The starting design was an antibody Fv that found no reliable placement on its target, the GreA/GreB transcription elongation factor C-terminal domain-containing protein of Candidatus Collierbacteria. The structures here were modeled, not measured, so every effect on binding is a prediction too.

Target: MINLSDILDQKIAFLEKHLQSAIFERDHSATPMESHSDKSRQLAEQMIDSLNDEKKRLLSLKREIKNVLPVLFTLSTPVGDKQFALVPKGLGGERTGDITLVSQDSPLGQKLTGSKVGDDIDLNGSTFRILNIR

Starting design: VH: QVQLQQSGAELSKPGASVKMSCKASGYTFTSHDIHWIKQRPGQGLEWIGYINPGKGSTEYNQNFKDKATLTADKSSSTAYMELSSLTSEDSAVYYCARSKISFTYWGQGTTLTVSS VL: DIQLTQSPSSLAVSAGDNVTMSCKSSQSLYDSDFEINWLAWYQQKPGQSPKLLIYWASNRGSGVPDRFTGSGSGTDFTLTISRVQVEDLAIYYCHQQYDSQTFGGGTKLEIK

Predicted complex (target, then binder):
Amino acid sequence: MINLSDILDQKIAFLEKHLQSAIFERDHSATPMESHSDKSRQLAEQMIDSLNDEKKRLLSLKREIKNVLPVLFTLSTPVGDKQFALVPKGLGGERTGDITLVSQDSPLGQKLTGSKVGDDIDLNGSTFRILNIR
Amino acid sequence: QVQLQQSGAELSKPGASVKMSCKASGYTFTSHDIHWIKQRPGQGLEWIGYINPGKGSTEYNQNFKDKATLTADKSSSTAYMELSSLTSEDSAVYYCARSKISFTYWGQGTTLTVSS
Amino acid sequence: DIQLTQSPSSLAVSAGDNVTMSCKSSQSLYDSDFEINWLAWYQQKPGQSPKLLIYWASNRGSGVPDRFTGSGSGTDFTLTISRVQVEDLAIYYCHQQYDSQTFGGGTKLEIK
């Protein structure tokens, strides 16, 4: 069972650690030179703004996925079966166990959407058979 | 047995258009993309594009967007490529290919000669 | 666009020799979703269509003798032919499928 909320919580927790470090740096910037102090504080403020924007995005994504169960695909390849979970944008490229998270708007995600067990999927000149969808 | 049978050699004049075919057999035609590849005499291979016969969707190499048009006819299991505004640069062997793992199946090629 | 550079452009060897040829990509061909490199090798004998030899950098195609070995990852790839035979006379092309489709310029193998 893939828990997308747990994955997002880990990303948010990591981001919050960086946010606290940037706030500390802004609030405790001291310098004997005014121009150097201004530059360090400005960079910290820019980092805080960027991290807050990303936090808003991740929290919005978490609300979007709250009751979403990702569809799990098993694809046959010549070198073994591969498992993919079709997930909303922003969670692609992550791995949980042997399962790779694939964004629904990625090339593979678009090919998987609407497919059925037994279908062949052509991607990048290679063909993969769908063995299972759960 | 998967087979791709291409149409015969073509002789054309500059400025004309030509349409060549690639007839597929031995598999479900709509299940796989058909790719087209150009090979000029003594030159390497150049990818033109592909068509998904099931959805009718296409993708083209930027160099061929205004040169090639790819279509498919589900009822005859045949993919087509039309080349427009022919020049001597279009003289080449053109292959169709189908993926399984990379380009596993190739047609025999269609030779196009564009002469003044 | 991803460019593939093959070297050498040609070589001539005696039957029984081992040969190595290179394909270098302007960008990494590694796909983290499938954990593979999107690189293939083709053999084209005179007057024939290309034939798939190697897919995903190191996997032999069906019916391809084990004297053909593909290796490499990322941007640097190698095709090795051990105990070269007269029927190996061909041009060898590498092919990337990571972003669009691109072929290398080819390496011509001749047998003395």
């Amino acid at each position: 069972m893939i828990n997308l909320s747990d994955i997002l919580d880990q990303k948010i927790a990591f981001l919050e650690k960086h946010l606290q470090s940037a706030i500390f740096e802004r609030d405790h910037s001291a310098t004997p030179m005014e121009s150097h102090s201004d530059k360090s504080r400005q960079l910290a403020e820019q980092m805080i703004d960027s991290l807050n924007d990303e936090k808003k995005r991740l929290l919005s994504l978490k609300r979007e996925i709250k009751n979403v169960l990702p569809v799990l695909f098993t694809l046959s390849t010549p070198v073994g079966d591969k498992q993919f979970a079709l997930v909303p944008k922003g969670l692609g490229g992550e791995r949980t166990g042997d399962i790779t998270l694939v964004s629904q708007d990625s090339p593979l995600g678009q090919k998987l959407t609407g497919s059925k067990v037994g279908d062949d999927i052509d991607l990048n000149g290679s063909t993969f058979r769908i063995l299972n969808i759960r | 047995q998967v087979q791709l049978q291409q149409s015969g050699a073509e002789l054309s004049k500059p400025g004309a258009s030509v349409k060549m075919s690639c007839k597929a057999s031995g598999y479900t035609f709509t299940s796989h993309d058909i790719h087209w590849i150009k090979q000029r005499p003594g030159q390497g291979l150049e990818w033109i594009g592909y068509i998904n016969p099931g959805k009718g969707s296409t993708e083209y190499n930027q160099n061929f967007k205004d040169k090639a048009t790819l279509t498919a006819d589900k009822s005859s299991s045949t993919a087509y490529m039309e080349l427009s505004s022919l020049t001597s640069e279009d003289s080449a062997v053109y292959y169709c290919a189908r993926s399984k793992i990379s380009f596993t199946y190739w047609g025999q090629g269609t030779t196009l000669t564009v002469s003044s | 666009d991803i460019q593939l550079t093959q070297s050498p452009s040609s070589l001539a060897v005696s039957a029984g020799d081992n040969v190595t040829m290179s394909c270098k990509s302007s960008q990494s061909l590694y796909d983290s979703d499938f954990e593979i490199n999107w690189l293939a090798w083709y053999q084209q004998k005179p007057g024939q269509s290309p034939k798939l030899l190697i897919y995903w950098a190191s996997n032999r195609g069906s019916g391809v003798p084990d004297r053909f070995t593909g290796s490499g990852s990322g941007t640097d790839f190698t095709l090795t032919i051990s105990r070269v035979q007269v029927e190996d006379l061909a041009i060898y092309y590498c092919h990337q499928q990571y972003d669009s489709q691109t072929f290398g310029g080819g390496t011509k193998l001749e047998i003395k």

Binder residues are marked HC (heavy chain) or LC (light chain) and numbered sequentially along each chain; unmarked residues belong to the target. Each mutant was made from, and compared with, the template, meaning the best design up to that point.

Predicted affinity after LC W56S improved greatly. With LC Trp56 in CDR-L2 the Fv had no settled pose; with serine it docked, although the new side chain only grazed Val79. So slight a contact suggests that the benefit came from removing an obstructive indole. This mutant became the template.

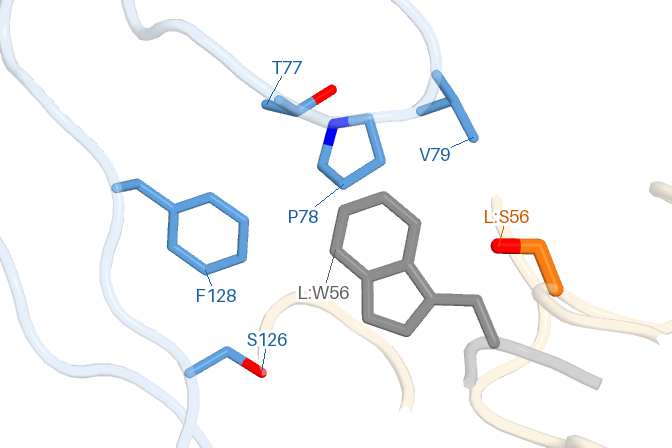
LC W56S near Pro78 and Val79, with the old side chain gray, the new one orange and target residues blue. Dashes in these pictures mark polar contacts in a single prediction; a bond that most other predictions lack is treated as absent in the text.

Mutant HC K100A was predicted to be affinity-lowering. In CDR-H3, HC Lys100 had rested against Pro78, whereas alanine made no lasting contact. The pose shifted, and LC Asp33, Glu35 and Tyr55 lost their packing on Leu108, Arg95 and Val79, respectively. The lysine may have braced this arrangement, and it was retained.

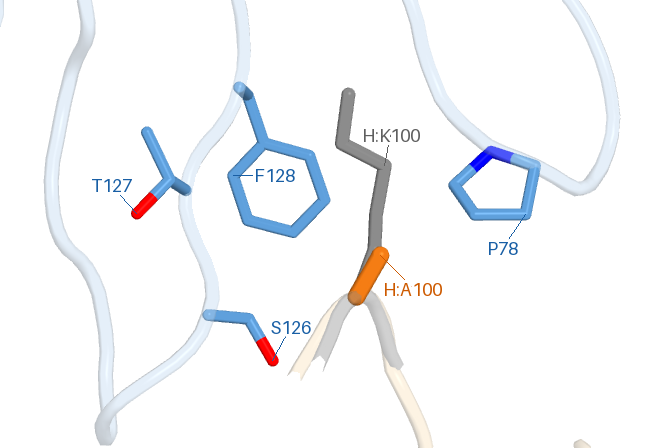
HC K100A with Pro78, Ser126, Thr127 and Phe128.

Carrying LC W38Y + Q97Y, the binder was severely impaired in predicted binding. LC Trp38 in CDR-L1 had packed on Asn124 and Phe128, while LC Gln97 in CDR-L3 had hydrogen-bonded to Asn124 and Ser126. With two tyrosines, no dependable pose remained. The pair was dropped, and neither substitution could be blamed individually.

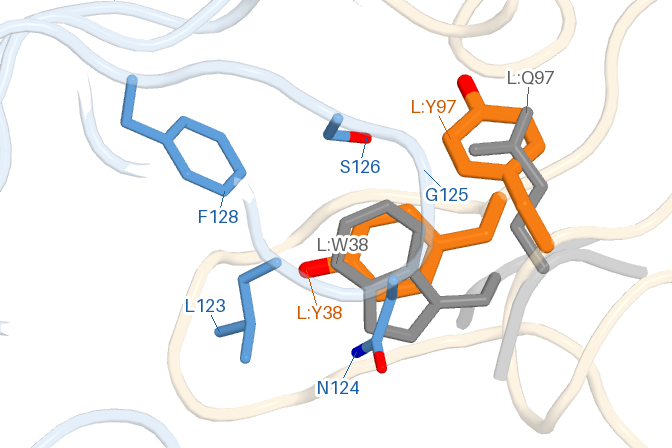
LC W38Y + Q97Y beside the target segment from Leu123 to Phe128.

Computed affinity after HC K100N was reduced. Asparagine packed on Pro78 just as lysine had, so the contacts did not explain the decline. Lysine's length or charge may have mattered in this template, which stayed unchanged.

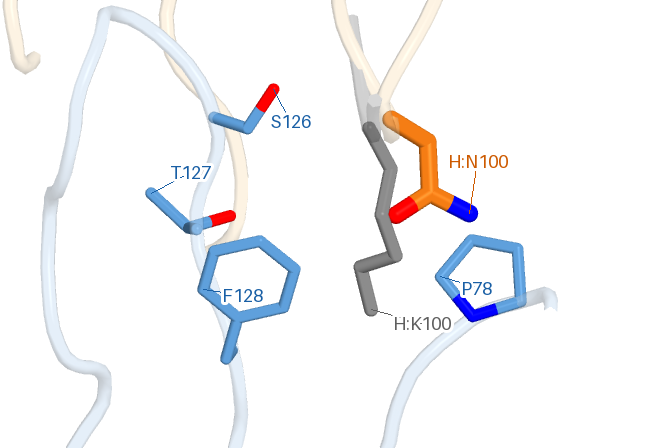
HC K100N with Pro78, Ser126, Thr127 and Phe128.

Mutant LC Q97S was predicted to be strongly affinity-lowering and was discarded. Without the glutamine that had bonded to the Asn124 backbone and to Ser126, the Fv again had no settled placement. Serine can form hydrogen bonds too, but probably lacked the reach and the amide's paired donor and acceptor.

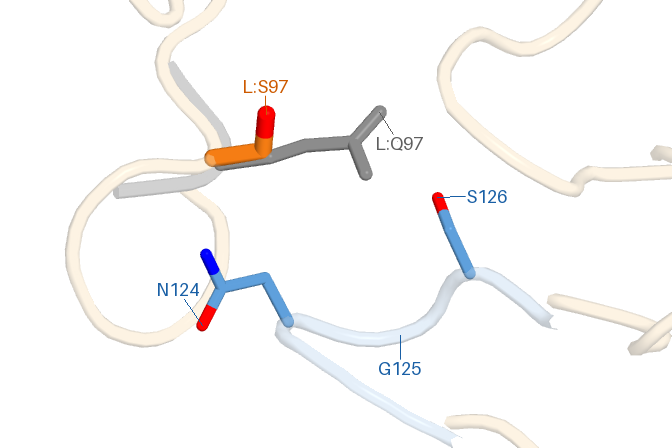
LC Q97S, laid onto the template's pose, near Asn124, Gly125 and Ser126.

With HC S99P + LC F34L, the binder was improved in modeled binding. HC Ser99 had hydrogen-bonded to Gly125 and Ser126; proline instead packed on both and on Asp122, and made a backbone hydrogen bond to Thr127. LC Phe34 had covered a largely hydrophobic patch, including Leu75, Leu108 and Leu123, and bonded to Lys82 through its backbone; leucine kept only Phe84 and Phe128. Elsewhere, HC His32 gained bonds to Asp120 and Asp122, while HC Asp33 and His35 released Gly125. Proline may have stiffened CDR-H3 in a useful shape, though the substitutions were not separated. Both entered the template.

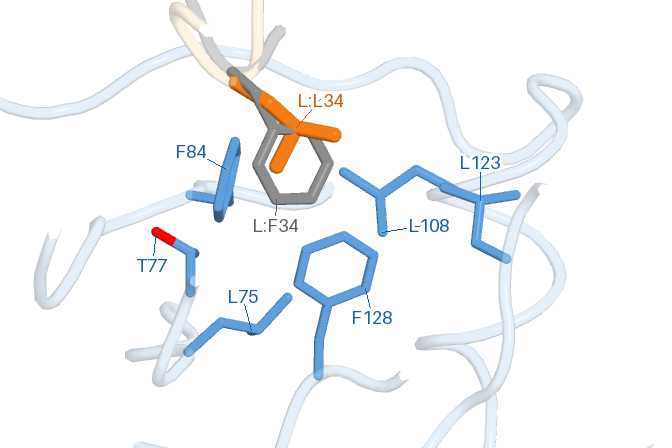
LC F34L with Leu75, Thr77, Phe84, Leu108, Leu123 and Phe128.

Predicted affinity after HC P99T fell sharply. Proline had fitted against Asp122, Gly125 and Ser126, but the threonine mutant could not be placed with confidence. This was consistent with a role for the ring's shape or backbone restraint, and proline stayed.

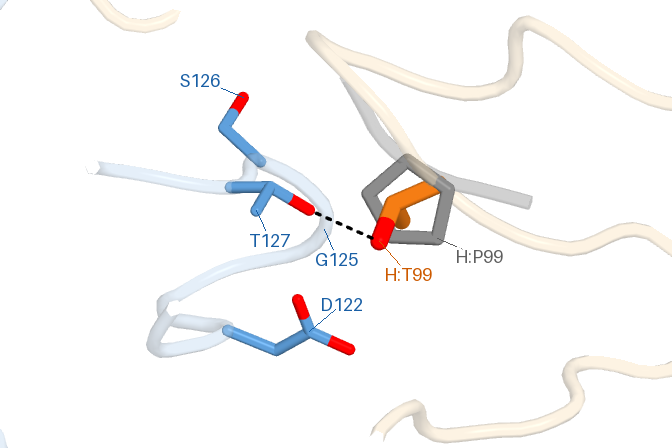
HC P99T with Asp122, Gly125, Ser126 and Thr127.

Mutant LC S56L was computed to be strongly affinity-lowering. Leucine packed on Pro78, which serine had only brushed, and HC Ser102 and LC Trp38 gained contacts with Gly125 and Leu123. However, HC Phe103 lost Gly125 and LC Leu34 lost Phe128. As with tryptophan, bulk here seemed to interfere with the wider fit, so serine was kept.

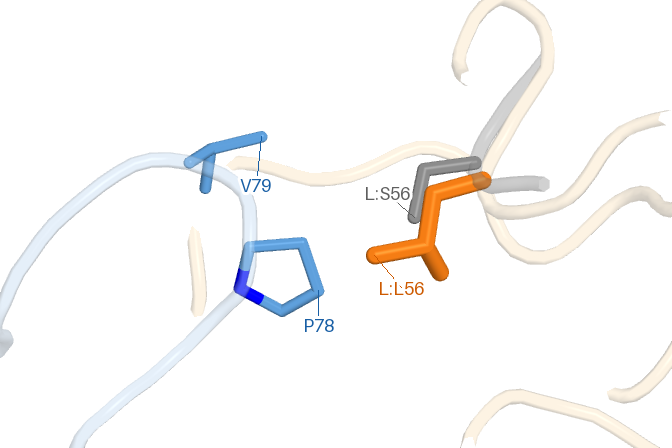
LC S56L beside Pro78 and Val79.

Carrying HC S102P + LC L34F, the binder was essentially unchanged in predicted binding. Proline, which has no backbone NH, lost the main-chain bond that HC Ser102 had made to Ser126. The restored phenylalanine added Thr77, Leu108 and Leu123 to leucine's contacts, while LC Trp38 lost its packing on Asn124 and LC Gln97 its bond to Gly125. Gains and losses may have canceled, and the template stood.

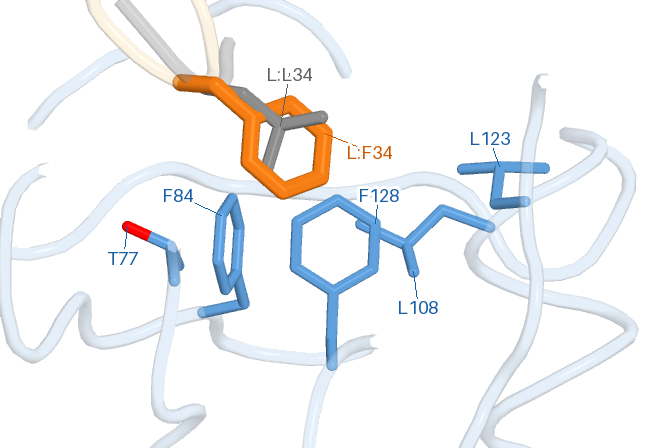
LC L34F with Thr77, Phe84, Leu108, Leu123 and Phe128.

Modeled affinity after HC K100A + LC Y98S improved. By now HC Lys100 engaged the target through a backbone-to-backbone bond with Thr127, which alanine preserved. That could explain why a previously harmful substitution was accommodated. Serine at LC 98 skimmed Asn124 as tyrosine had, and LC Gln97 lost its bond to Gly125. The contacts did not account for the gain or assign it to either substitution, and both were carried forward.

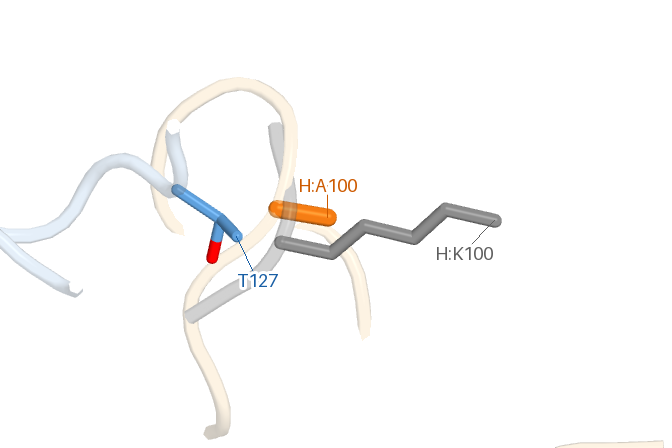
HC K100A beside Thr127.

Mutant LC E35R + W38F was predicted to be strongly affinity-lowering. LC Glu35 had formed salt bridges with Lys82 and Arg95; arginine packed against them but brought positive charge close to positive charge. Phenylalanine at LC 38 kept Asn124 and Phe128 but lost Ser126. HC Ser102 also lost its bond to Ser126, although LC Gln97 regained Gly125. Repulsion was a plausible cause, but the smaller ring may have contributed, and neither substitution was kept.

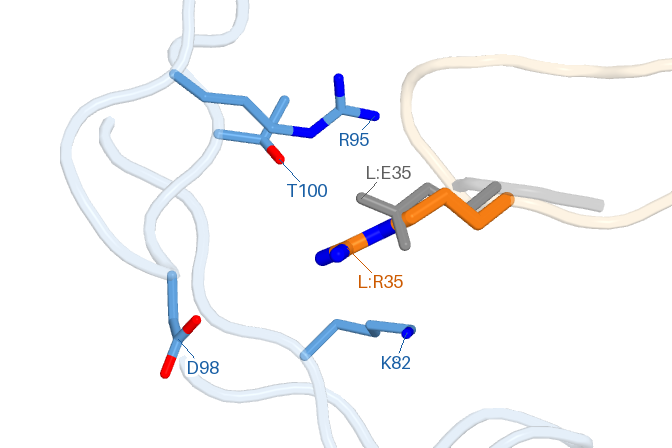
LC E35R with Lys82, Arg95, Asp98 and Thr100.

With HC H32N + LC Q101Y, the binder was impaired in computed binding. HC His32 in CDR-H1 had bonded to and packed on Asp120, Asp122 and Thr127. Asparagine lost Asp120 and the packing on Thr127, while HC Pro99 came off Asp122. At LC 101, tyrosine traded glutamine's bond to the Asn124 backbone for packing there and a bond to the Gly125 backbone. Histidine may have spanned the acidic pair better, though either substitution could have been responsible. The template was retained.

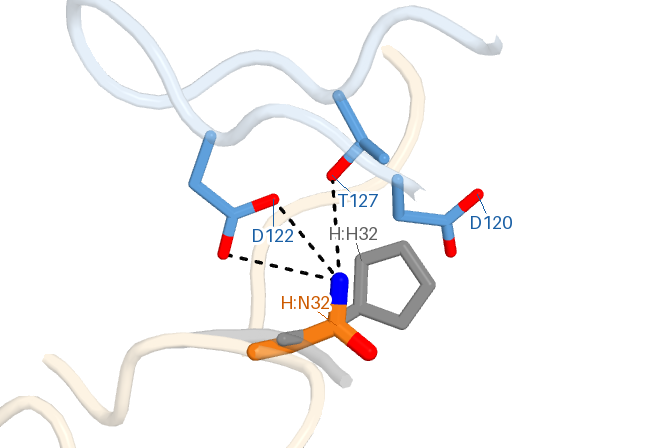
HC H32N with Asp120, Asp122 and Thr127.

Predicted affinity after HC I101E improved. Isoleucine had packed on Pro78; glutamate gave that up and made a backbone hydrogen bond to Ser126, replacing the one from HC Ser102. LC Trp38 also gained packing on Leu123. No salt bridge appeared, so a reseating of CDR-H3 was a likelier explanation than charge pairing. This mutant became the template.

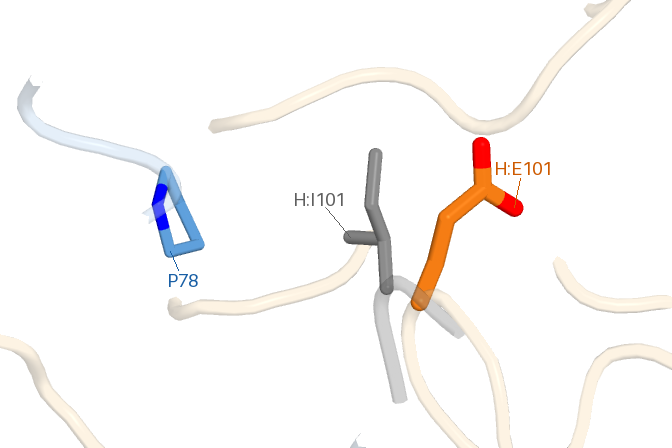
HC I101E near Pro78.

Mutant HC P99Q + LC S56G was predicted to be affinity-lowering and was not adopted. Glutamine kept proline's packing partners but exchanged the bond to Thr127 for one to the Ser126 backbone. Glycine lost serine's packing on Pro78. HC His32 also stopped packing on Asp122 and Thr127, and HC Phe103 on Gly125. Both substitutions allow more backbone freedom, which may have loosened the fit, but their effects were not isolated.

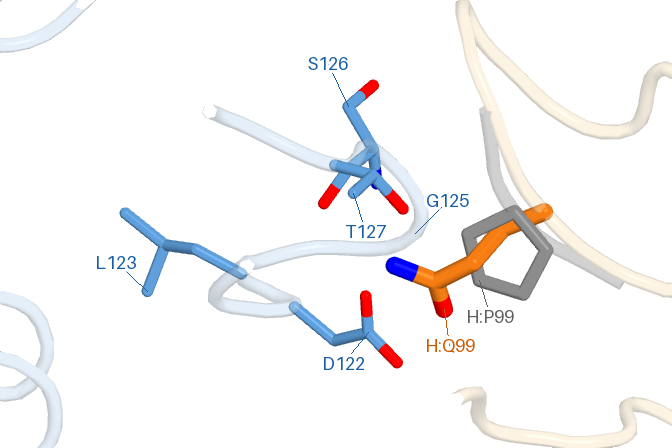
HC P99Q beside the target segment from Asp122 to Thr127.

The best design overall carried HC S99P + K100A + I101E and LC F34L + W56S + Y98S. It had a confidently modeled interface and far better predicted binding than the start.

Final design: VH: QVQLQQSGAELSKPGASVKMSCKASGYTFTSHDIHWIKQRPGQGLEWIGYINPGKGSTEYNQNFKDKATLTADKSSSTAYMELSSLTSEDSAVYYCARPAESFTYWGQGTTLTVSS VL: DIQLTQSPSSLAVSAGDNVTMSCKSSQSLYDSDLEINWLAWYQQKPGQSPKLLIYSASNRGSGVPDRFTGSGSGTDFTLTISRVQVEDLAIYYCHQQSDSQTFGGGTKLEIK

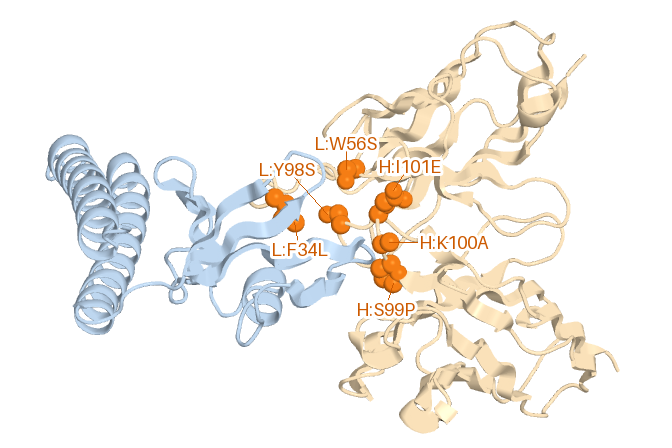
The final complex, with the target pale blue, the binder pale orange and the substituted side chains as orange spheres.

The predictions favored a binder that gripped the target's strand and loop segment from Asp120 to Phe128. Histidine at HC 32 met the aspartates, proline at HC 99 packed along Asp122, Gly125 and Ser126, and glutamine at LC 97 bonded to Asn124 and Ser126. HC Ala100 and Glu101 contributed through their backbones, and LC Trp38 laid a broad aromatic face over Leu123 and Phe128. Alongside, the modeled interface paired Phe84 and Phe128 with a hydrophobic residue at LC 34, Lys82 and Arg95 with an acid at LC 35, and Pro78 with a small serine at LC 56.

The predictions argued against bulk at LC 56, shortening LC Gln97 and replacing HC Pro99. Less certainly, since these came from paired substitutions, they also disfavored positive charge at LC 35 and smaller side chains at LC 38 and HC 32.